User: A leucine on a β-strand lies amid the site covered by this minibinder. The target is a ribosomal protein S18 acetylase RimI-like enzyme from Gammaproteobacteria.

Target: MKAEISFKRATTEDKGFLLELRKLSMGQHLAAAGINLSDDEHLQRINEFFQESFVIQYNGKSIGVVKLGLLPDRLHIRQLQILPEFHNGGIGSKVVTLVKQKASERLLPVTLNVLLKNPAKRLYDREGFIVEGQSDLEYKMRWQPS

Starting binder: MTAEEKFEKLLKKYGLSEENFIKAFKAVYEGDKKAFKKYQKIIKNGSGIDLSFEEMKKVIKKLKNLRLKILMQN

Folding the sequences together gives this model.
């Protein structure tokens, strides 16, 4: 049985899903940090680089978003979020593998920033990302194609 | 028209190779005024079109979005 993960370029029709995704995937972490974003503030973040947003579909169902900057020298993951009910099934790893495969088509490294306490860092470690820098809030990580 | 066809048509319109597009994109992204003028001249020589800095930023934005769309297709 094949699990199919695909990317669909986001349209304005996806914004309701994207808003709910942010609330479900970020709300607990932000609330724990004392940050409480309104719907309008979430929408502002969704609208930033909106043309770079791709809905992650798993067997045709929208389950997440990846927002990518194809920069002159790298493919940068600006955002990667997957609905909590789809965590623990290896879907995060499959998504990252697909992004790495696409970057490799252009011989581009993949970069990202991840909050120091975000458990997603373990995913990126397992996927071969290496810390190349750190701010007060985030690790800066890079993966090089072979 | 596919994203690939749109991308190639736009490159041809401005007299750019993909390599020169990437270098022009780097010039705009880094705010390198000398490199910007070099690629402005390359575009004028290859297409006859004299782009302002703001117009070149718009062309680069369109090309980079098409390039990303192509990359993310199956």

How do they meet?

Expert: All structures and binding effects here come from computation, with nothing measured. That leucine, target Leu70, lies under the binder's fourth helix, while the binder's second helix rests on target Leu71 and Pro72. Mutations are always in the binder, and each mutant is compared with the parent, the best design so far.

User: Is Lys26Arg an improvement or a regression?

Expert: A large predicted regression. Lys26, in the second helix, leans on target Pro72, and with arginine the binder has no reliable placement. The charge is unchanged, and the contacts don't explain the loss.

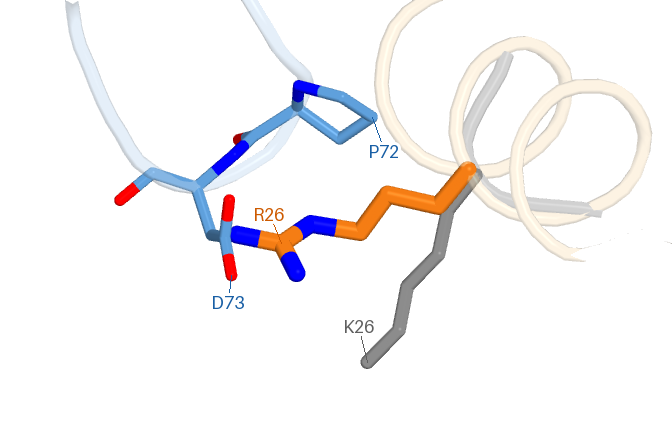
Lys26Arg overlaid on the parent's pose, with the old side chain gray, the new one orange, and target Pro72 and Asp73 blue. Each close-up shows one of several predicted models, with close polar atoms joined by dashes; the text counts only contacts that most of the models share.

User: Does Leu71Glu make it bind better?

Expert: No, it is predicted to bind far worse. Binder Leu71, in the fourth helix, nestles against target Leu70, Leu75, Lys102 and Arg106. Glutamate yields no convincing complex, probably because this spot, despite its basic residues, presents mostly hydrocarbon.

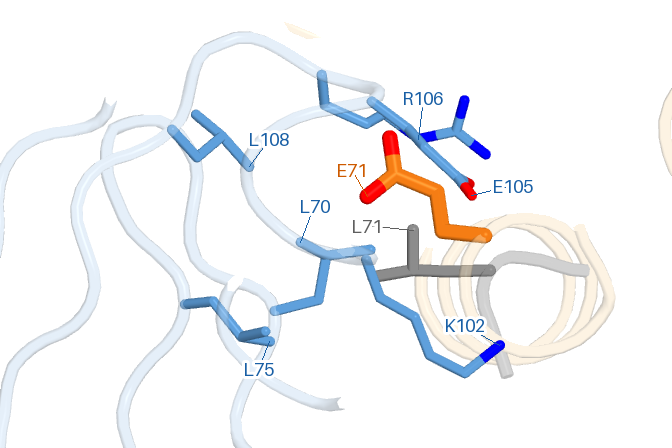
Leu71Glu on the parent's pose, beside target Leu70, Leu75, Lys102 and Arg106.

User: Does Lys64Arg with Leu68Tyr weaken or strengthen the association?

Expert: It weakens it, in the model. On the fourth helix, Arg64 keeps the salt bridge to target Glu52. Tyr68 still touches target Glu52, Phe54 and Leu70, but trades packing against target Leu68 for a hydrogen bond to its backbone. Elsewhere, binder Leu71 loses its backbone hydrogen bond to target Lys102, though like-charge approaches to target Arg9 and Arg106 also vanish. The larger side chains may shift the helix, but neither can be blamed alone.

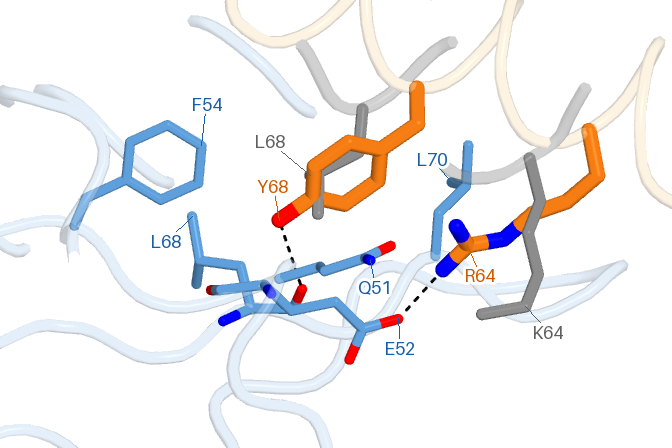
Leu68Tyr and Lys64Arg with target Gln51, Glu52, Phe54, Leu68 and Leu70.

User: Is Phe25Tyr with Met72Glu going to bind worse?

Expert: Yes, it is expected to, and it docks differently. Binder position 25 leaves target Leu71 and Pro72 for Gly34, Ile35 and Asn36. Binder Met72 lies against target Phe7, Phe54, Leu68 and Lys102, whereas Glu72 forms salt bridges with target Arg22 and Arg45. A charge plausibly suits the original greasy patch poorly, although the mutations aren't separated here.

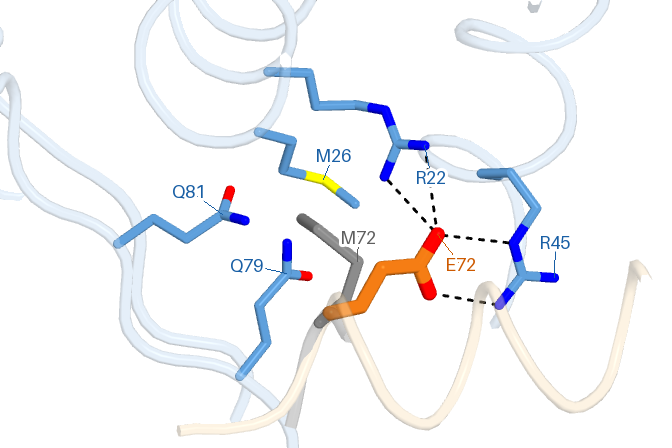
Met72Glu with the parent laid onto the new pose, near target Arg22, Met26 and Arg45.

User: Is Lys26His a step forward or back?

Expert: A long step back, by prediction. The parent's lysine touches target Pro72, while the mutant finds no dependable position, for reasons the contacts leave unclear.

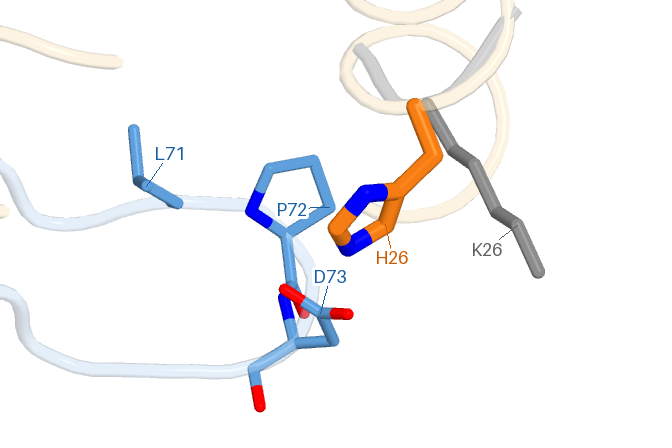
Lys26His on the parent's pose, near target Leu71, Pro72 and Asp73.

User: Does Tyr29His with Leu68Gly improve binding?

Expert: No, computed binding drops sharply, with no trustworthy docking. In the parent, second-helix Tyr29 covers target Leu71 and Pro72, and binder Leu68 sits among target Glu52, Phe54, Leu68 and Leu70. Glycine removes that side chain and tends to loosen helices, a possible cause that this pair cannot isolate.

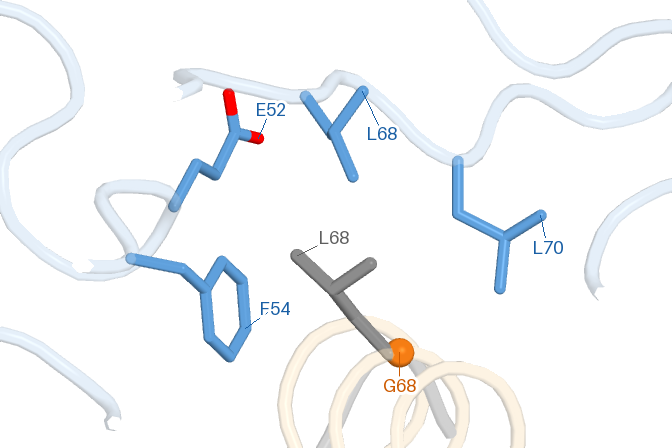
Leu68Gly on the parent's pose, with target Glu52, Phe54, Leu68 and Leu70.

User: Does Phe7Tyr weaken or strengthen the association?

Expert: It strengthens the predicted association, and this mutant becomes the parent. Binder position 7, in the first helix, has no lasting contact with the target before or after, so the interface offers no explanation.

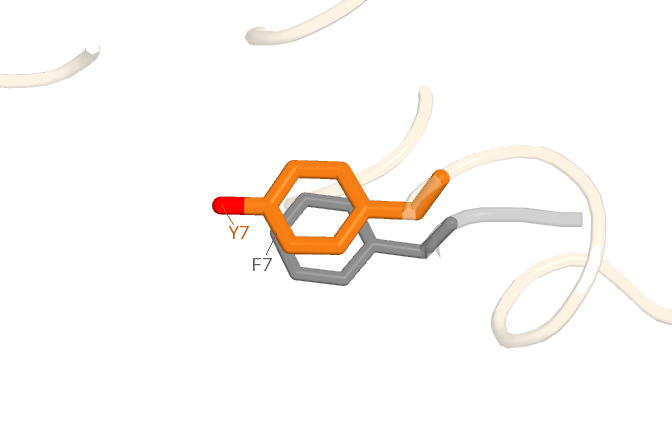
Phe7Tyr, with no target residue near enough to draw.

User: Will Phe25Ile with Leu71Ala bind worse?

Expert: Yes, far worse in the model, which cannot place it confidently. The binder loses both the ring that meets target Leu71 and Pro72 and most of the side chain reaching target Leu70 and Leu75. Either loss of nonpolar surface could be responsible.

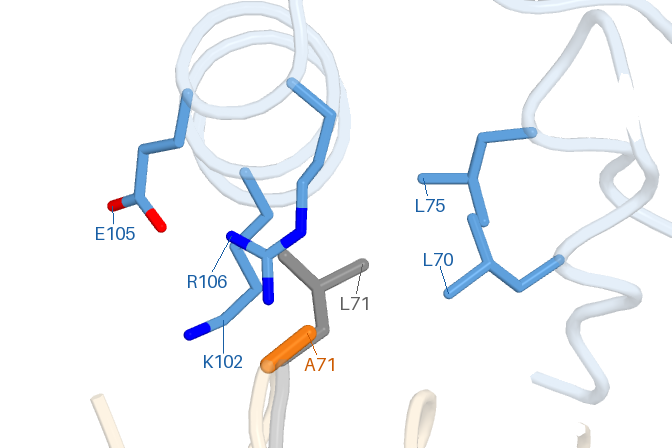
Leu71Ala on the parent's pose, facing target Leu70, Leu75, Lys102 and Arg106.

User: Is Leu71Gln an improvement or a regression?

Expert: A severe computed regression. Leucine's fit against target Leu70 and Leu75 gives way to an uncertain placement. Glutamine is neutral, so polarity even without charge seems unwelcome here.

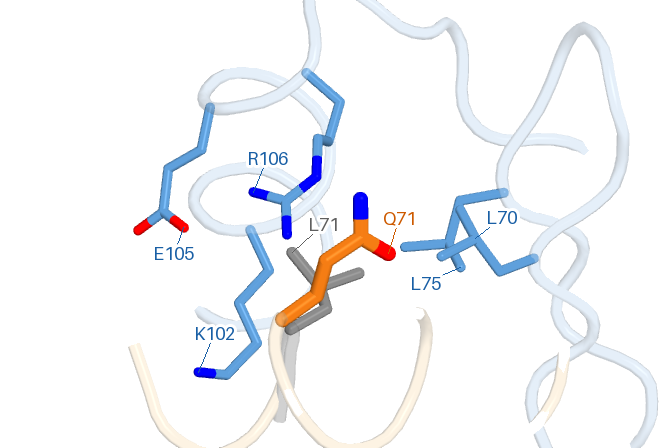
Leu71Gln on the parent's pose, beside target Leu70, Leu75, Lys102 and Arg106.

User: Does Lys69Gln make it bind better?

Expert: Yes, predicted binding goes up, and the mutation is carried forward. Lys69, in the fourth helix, holds a positive charge near target Arg9. Glutamine rests against that arginine instead, probably relieving repulsion while remaining long enough to touch it.

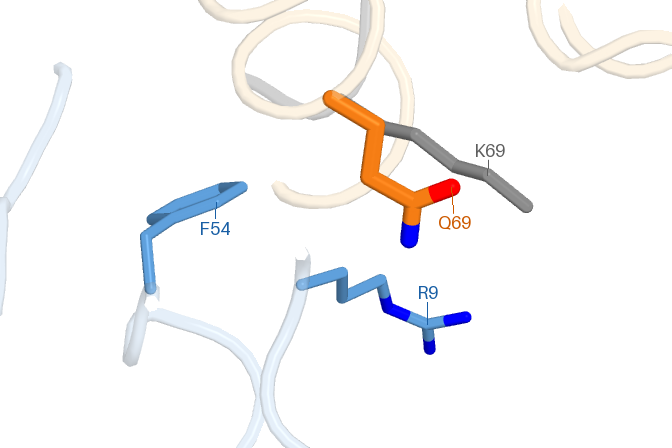
Lys69Gln with target Arg9 and Phe54.

User: Does Ala3Leu with Leu71Ile weaken or strengthen binding?

Expert: It strengthens modelled binding, and both mutations join the parent. Position 3, in the first helix, makes no consistent target contact either way. Ile71 stays against target Leu70, Lys102 and Arg106, but gives up Leu75 and the backbone hydrogen bond to Lys102. Binder Phe25 and Lys64 now reach target Leu70, while binder Tyr29 loses a hydrogen bond to target Arg74. The binder may settle more snugly around Leu70, though neither mutation earns the credit alone.

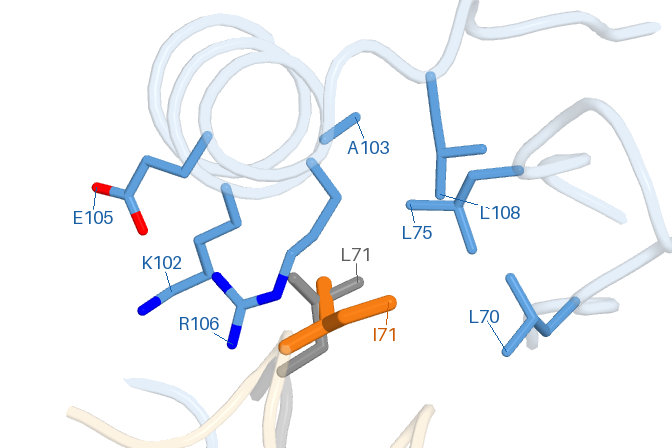
Leu71Ile among target Leu70, Leu75, Lys102 and Arg106.

User: On this parent, is Lys26Arg going to bind worse?

Expert: No, about equally by prediction, so lysine stays. Arginine touches target Pro72 just as lysine does. Its heavy cost in the starting design apparently depends on the rest of the binder.

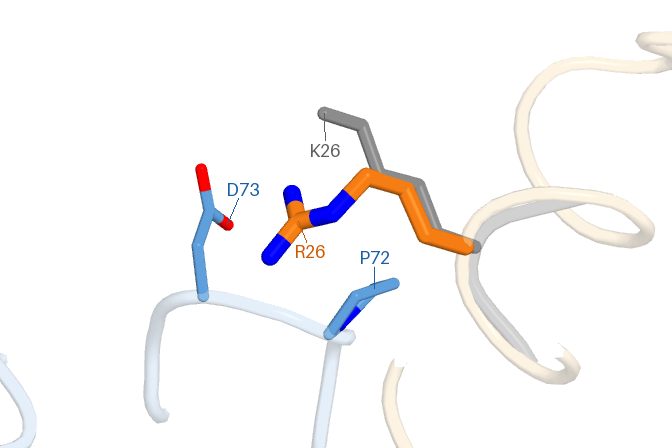
Lys26Arg beside target Pro72 and Asp73.

User: Is Ile71Gln a gain or a loss?

Expert: A large predicted loss. Isoleucine lies against target Leu70, Lys102 and Arg106, and glutamine again leaves no credible complex, supporting a need for nonpolar bulk here.

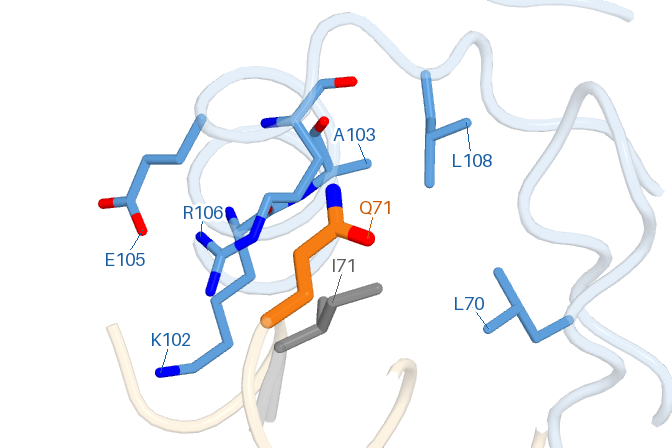
Ile71Gln on the parent's pose, with target Leu70, Lys102 and Arg106.

User: Does Tyr29Ala with Lys37Asn help binding?

Expert: No, it is expected to bind worse. Ala29 keeps target Pro72 but no longer reaches target Leu71, and binder Asn74 loses touch with target Ser6. Position 37, in the third helix, has no stable target contact in either form. The missing ring may matter, but Lys37Asn could contribute too.

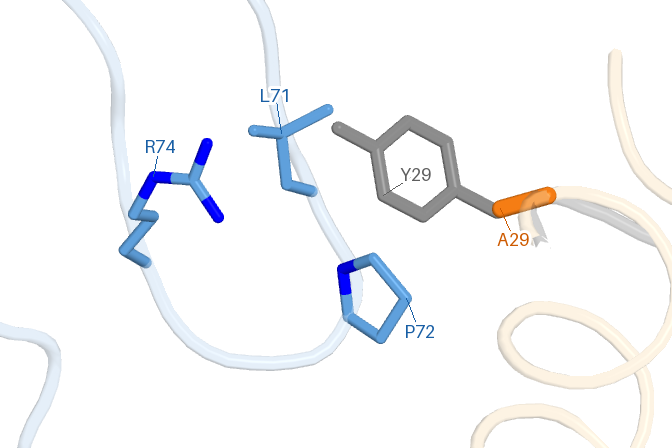
Tyr29Ala with target Leu71, Pro72 and Arg74.

User: Does Tyr29His alone weaken or strengthen the association?

Expert: It does neither in the model, and tyrosine is retained. Histidine also keeps target Pro72 and lets go of target Leu71, so that contact looks dispensable. This points toward Leu68Gly as the trouble in the earlier pair, although the parent differs.

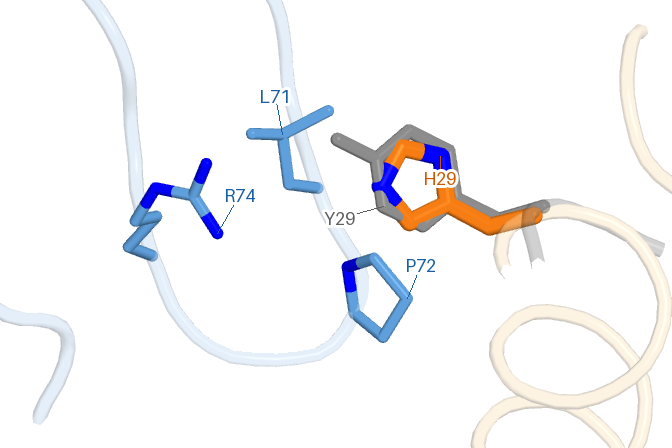
Tyr29His with target Leu71, Pro72 and Arg74.

User: Will Asn74Asp bind worse?

Expert: No, computed binding is about equal, and the parent stands. Asn74, at the binder's tail, touches target Ser6 and hydrogen-bonds to the backbone of target Phe7. Aspartate only grazes target Ser6 and Lys102, but binder Met72 gains a backbone hydrogen bond to Lys102, which may compensate.

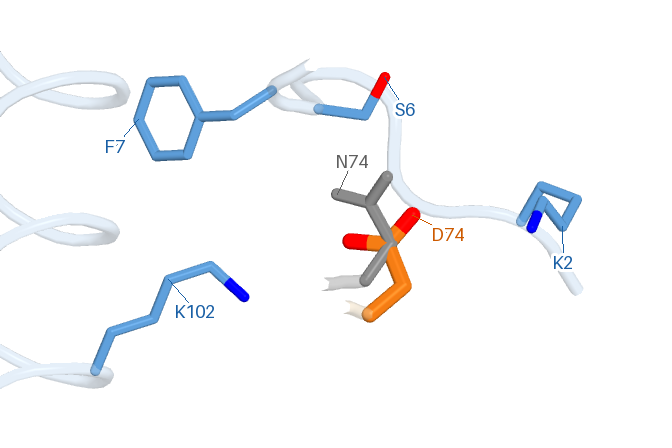
Asn74Asp near target Lys2, Ser6, Phe7 and Lys102.

User: Is Phe25Tyr alone an improvement or a regression?

Expert: Neither; it is predicted to perform on par and isn't kept. The ring still covers target Leu70, Leu71 and Pro72, and adds a hydrogen bond to the Leu70 backbone, perhaps only repaying the cost of taking the hydroxyl out of water. That makes Met72Glu the likelier cause of the earlier change in docking, albeit on another parent.

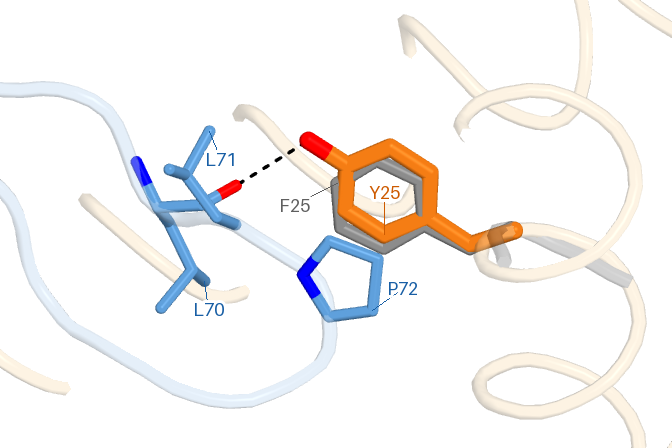
Phe25Tyr against target Leu70, Leu71 and Pro72.

User: Does Tyr29Trp with Ile71His make it bind better?

Expert: No, modelled binding is far worse, with no settled arrangement. Tryptophan enlarges the ring beside target Leu71 and Pro72, while histidine puts a polar ring where isoleucine meets target Leu70, Lys102 and Arg106. The result fits the other polar replacements at binder position 71, but tryptophan's share is unknown.

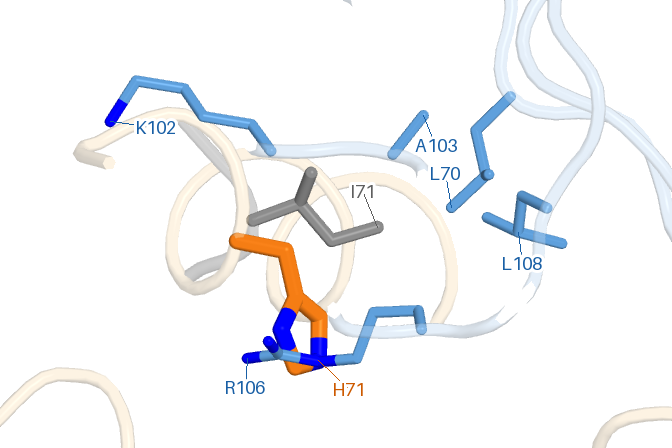
Ile71His on the parent's pose, near target Leu70, Lys102 and Arg106.

User: Does Gln69Gly weaken or strengthen the association?

Expert: It greatly weakens the predicted association. Glutamine rests on target Arg9, and the glycine mutant cannot be placed reliably. Lost contact and a floppier fourth helix are both plausible reasons.

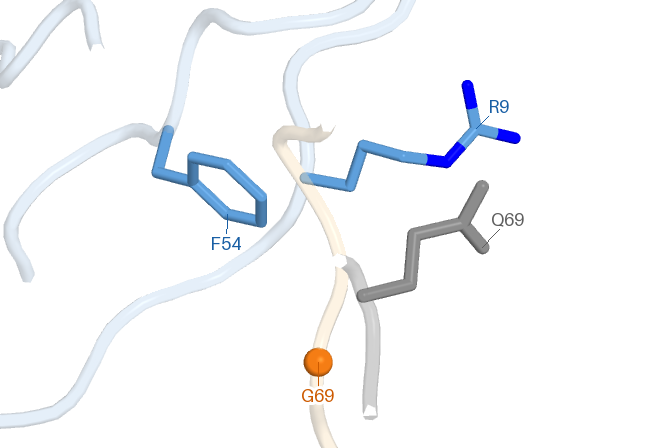
Gln69Gly on the parent's pose, with target Arg9 and Phe54.

User: Which design comes out best overall?

Expert: The one carrying Ala3Leu, Phe7Tyr, Lys69Gln and Leu71Ile. It is predicted to bind far better than the start, and its interface is modelled with confidence.

Its sequence: MTLEEKYEKLLKKYGLSEENFIKAFKAVYEGDKKAFKKYQKIIKNGSGIDLSFEEMKKVIKKLKNLRLQIIMQN

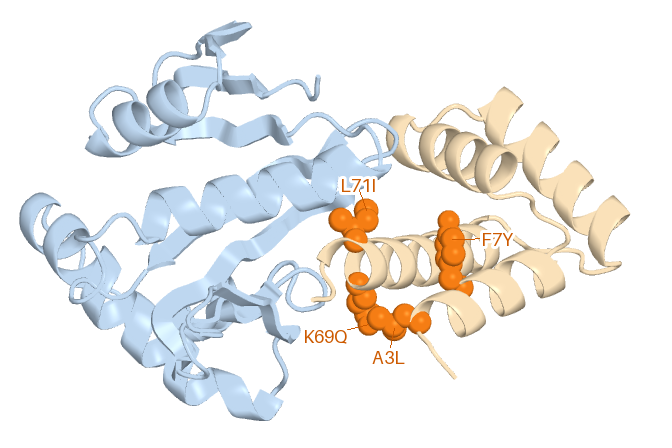
The whole final complex, with the target pale blue, the binder pale orange, and side chains that differ from the start as orange spheres.

User: What does this target want from a binder?

Expert: The predictions favor a nonpolar face on the fourth helix. That means isoleucine or leucine at binder position 71, against target Leu70, Lys102 and Arg106, with binder Leu68 and Met72 covering the patch around target Phe54 and Leu68. Position 71 has the clearest evidence, since 68 and 72 change only in paired mutations.

At the rim, they favor neutral glutamine at binder position 69 beside target Arg9. The best design also keeps binder Lys64 paired with target Glu52, and binder Asn65 hydrogen-bonded to target Gln51. Around target Pro72, the second helix does well with phenylalanine or tyrosine at 25 and tyrosine or histidine at 29, while lysine is the safest choice at 26.

They argue against polar side chains at binder position 71, lysine or glycine at 69 and, less certainly, alanine at 71, glycine or tyrosine at 68, and a negative charge at 72.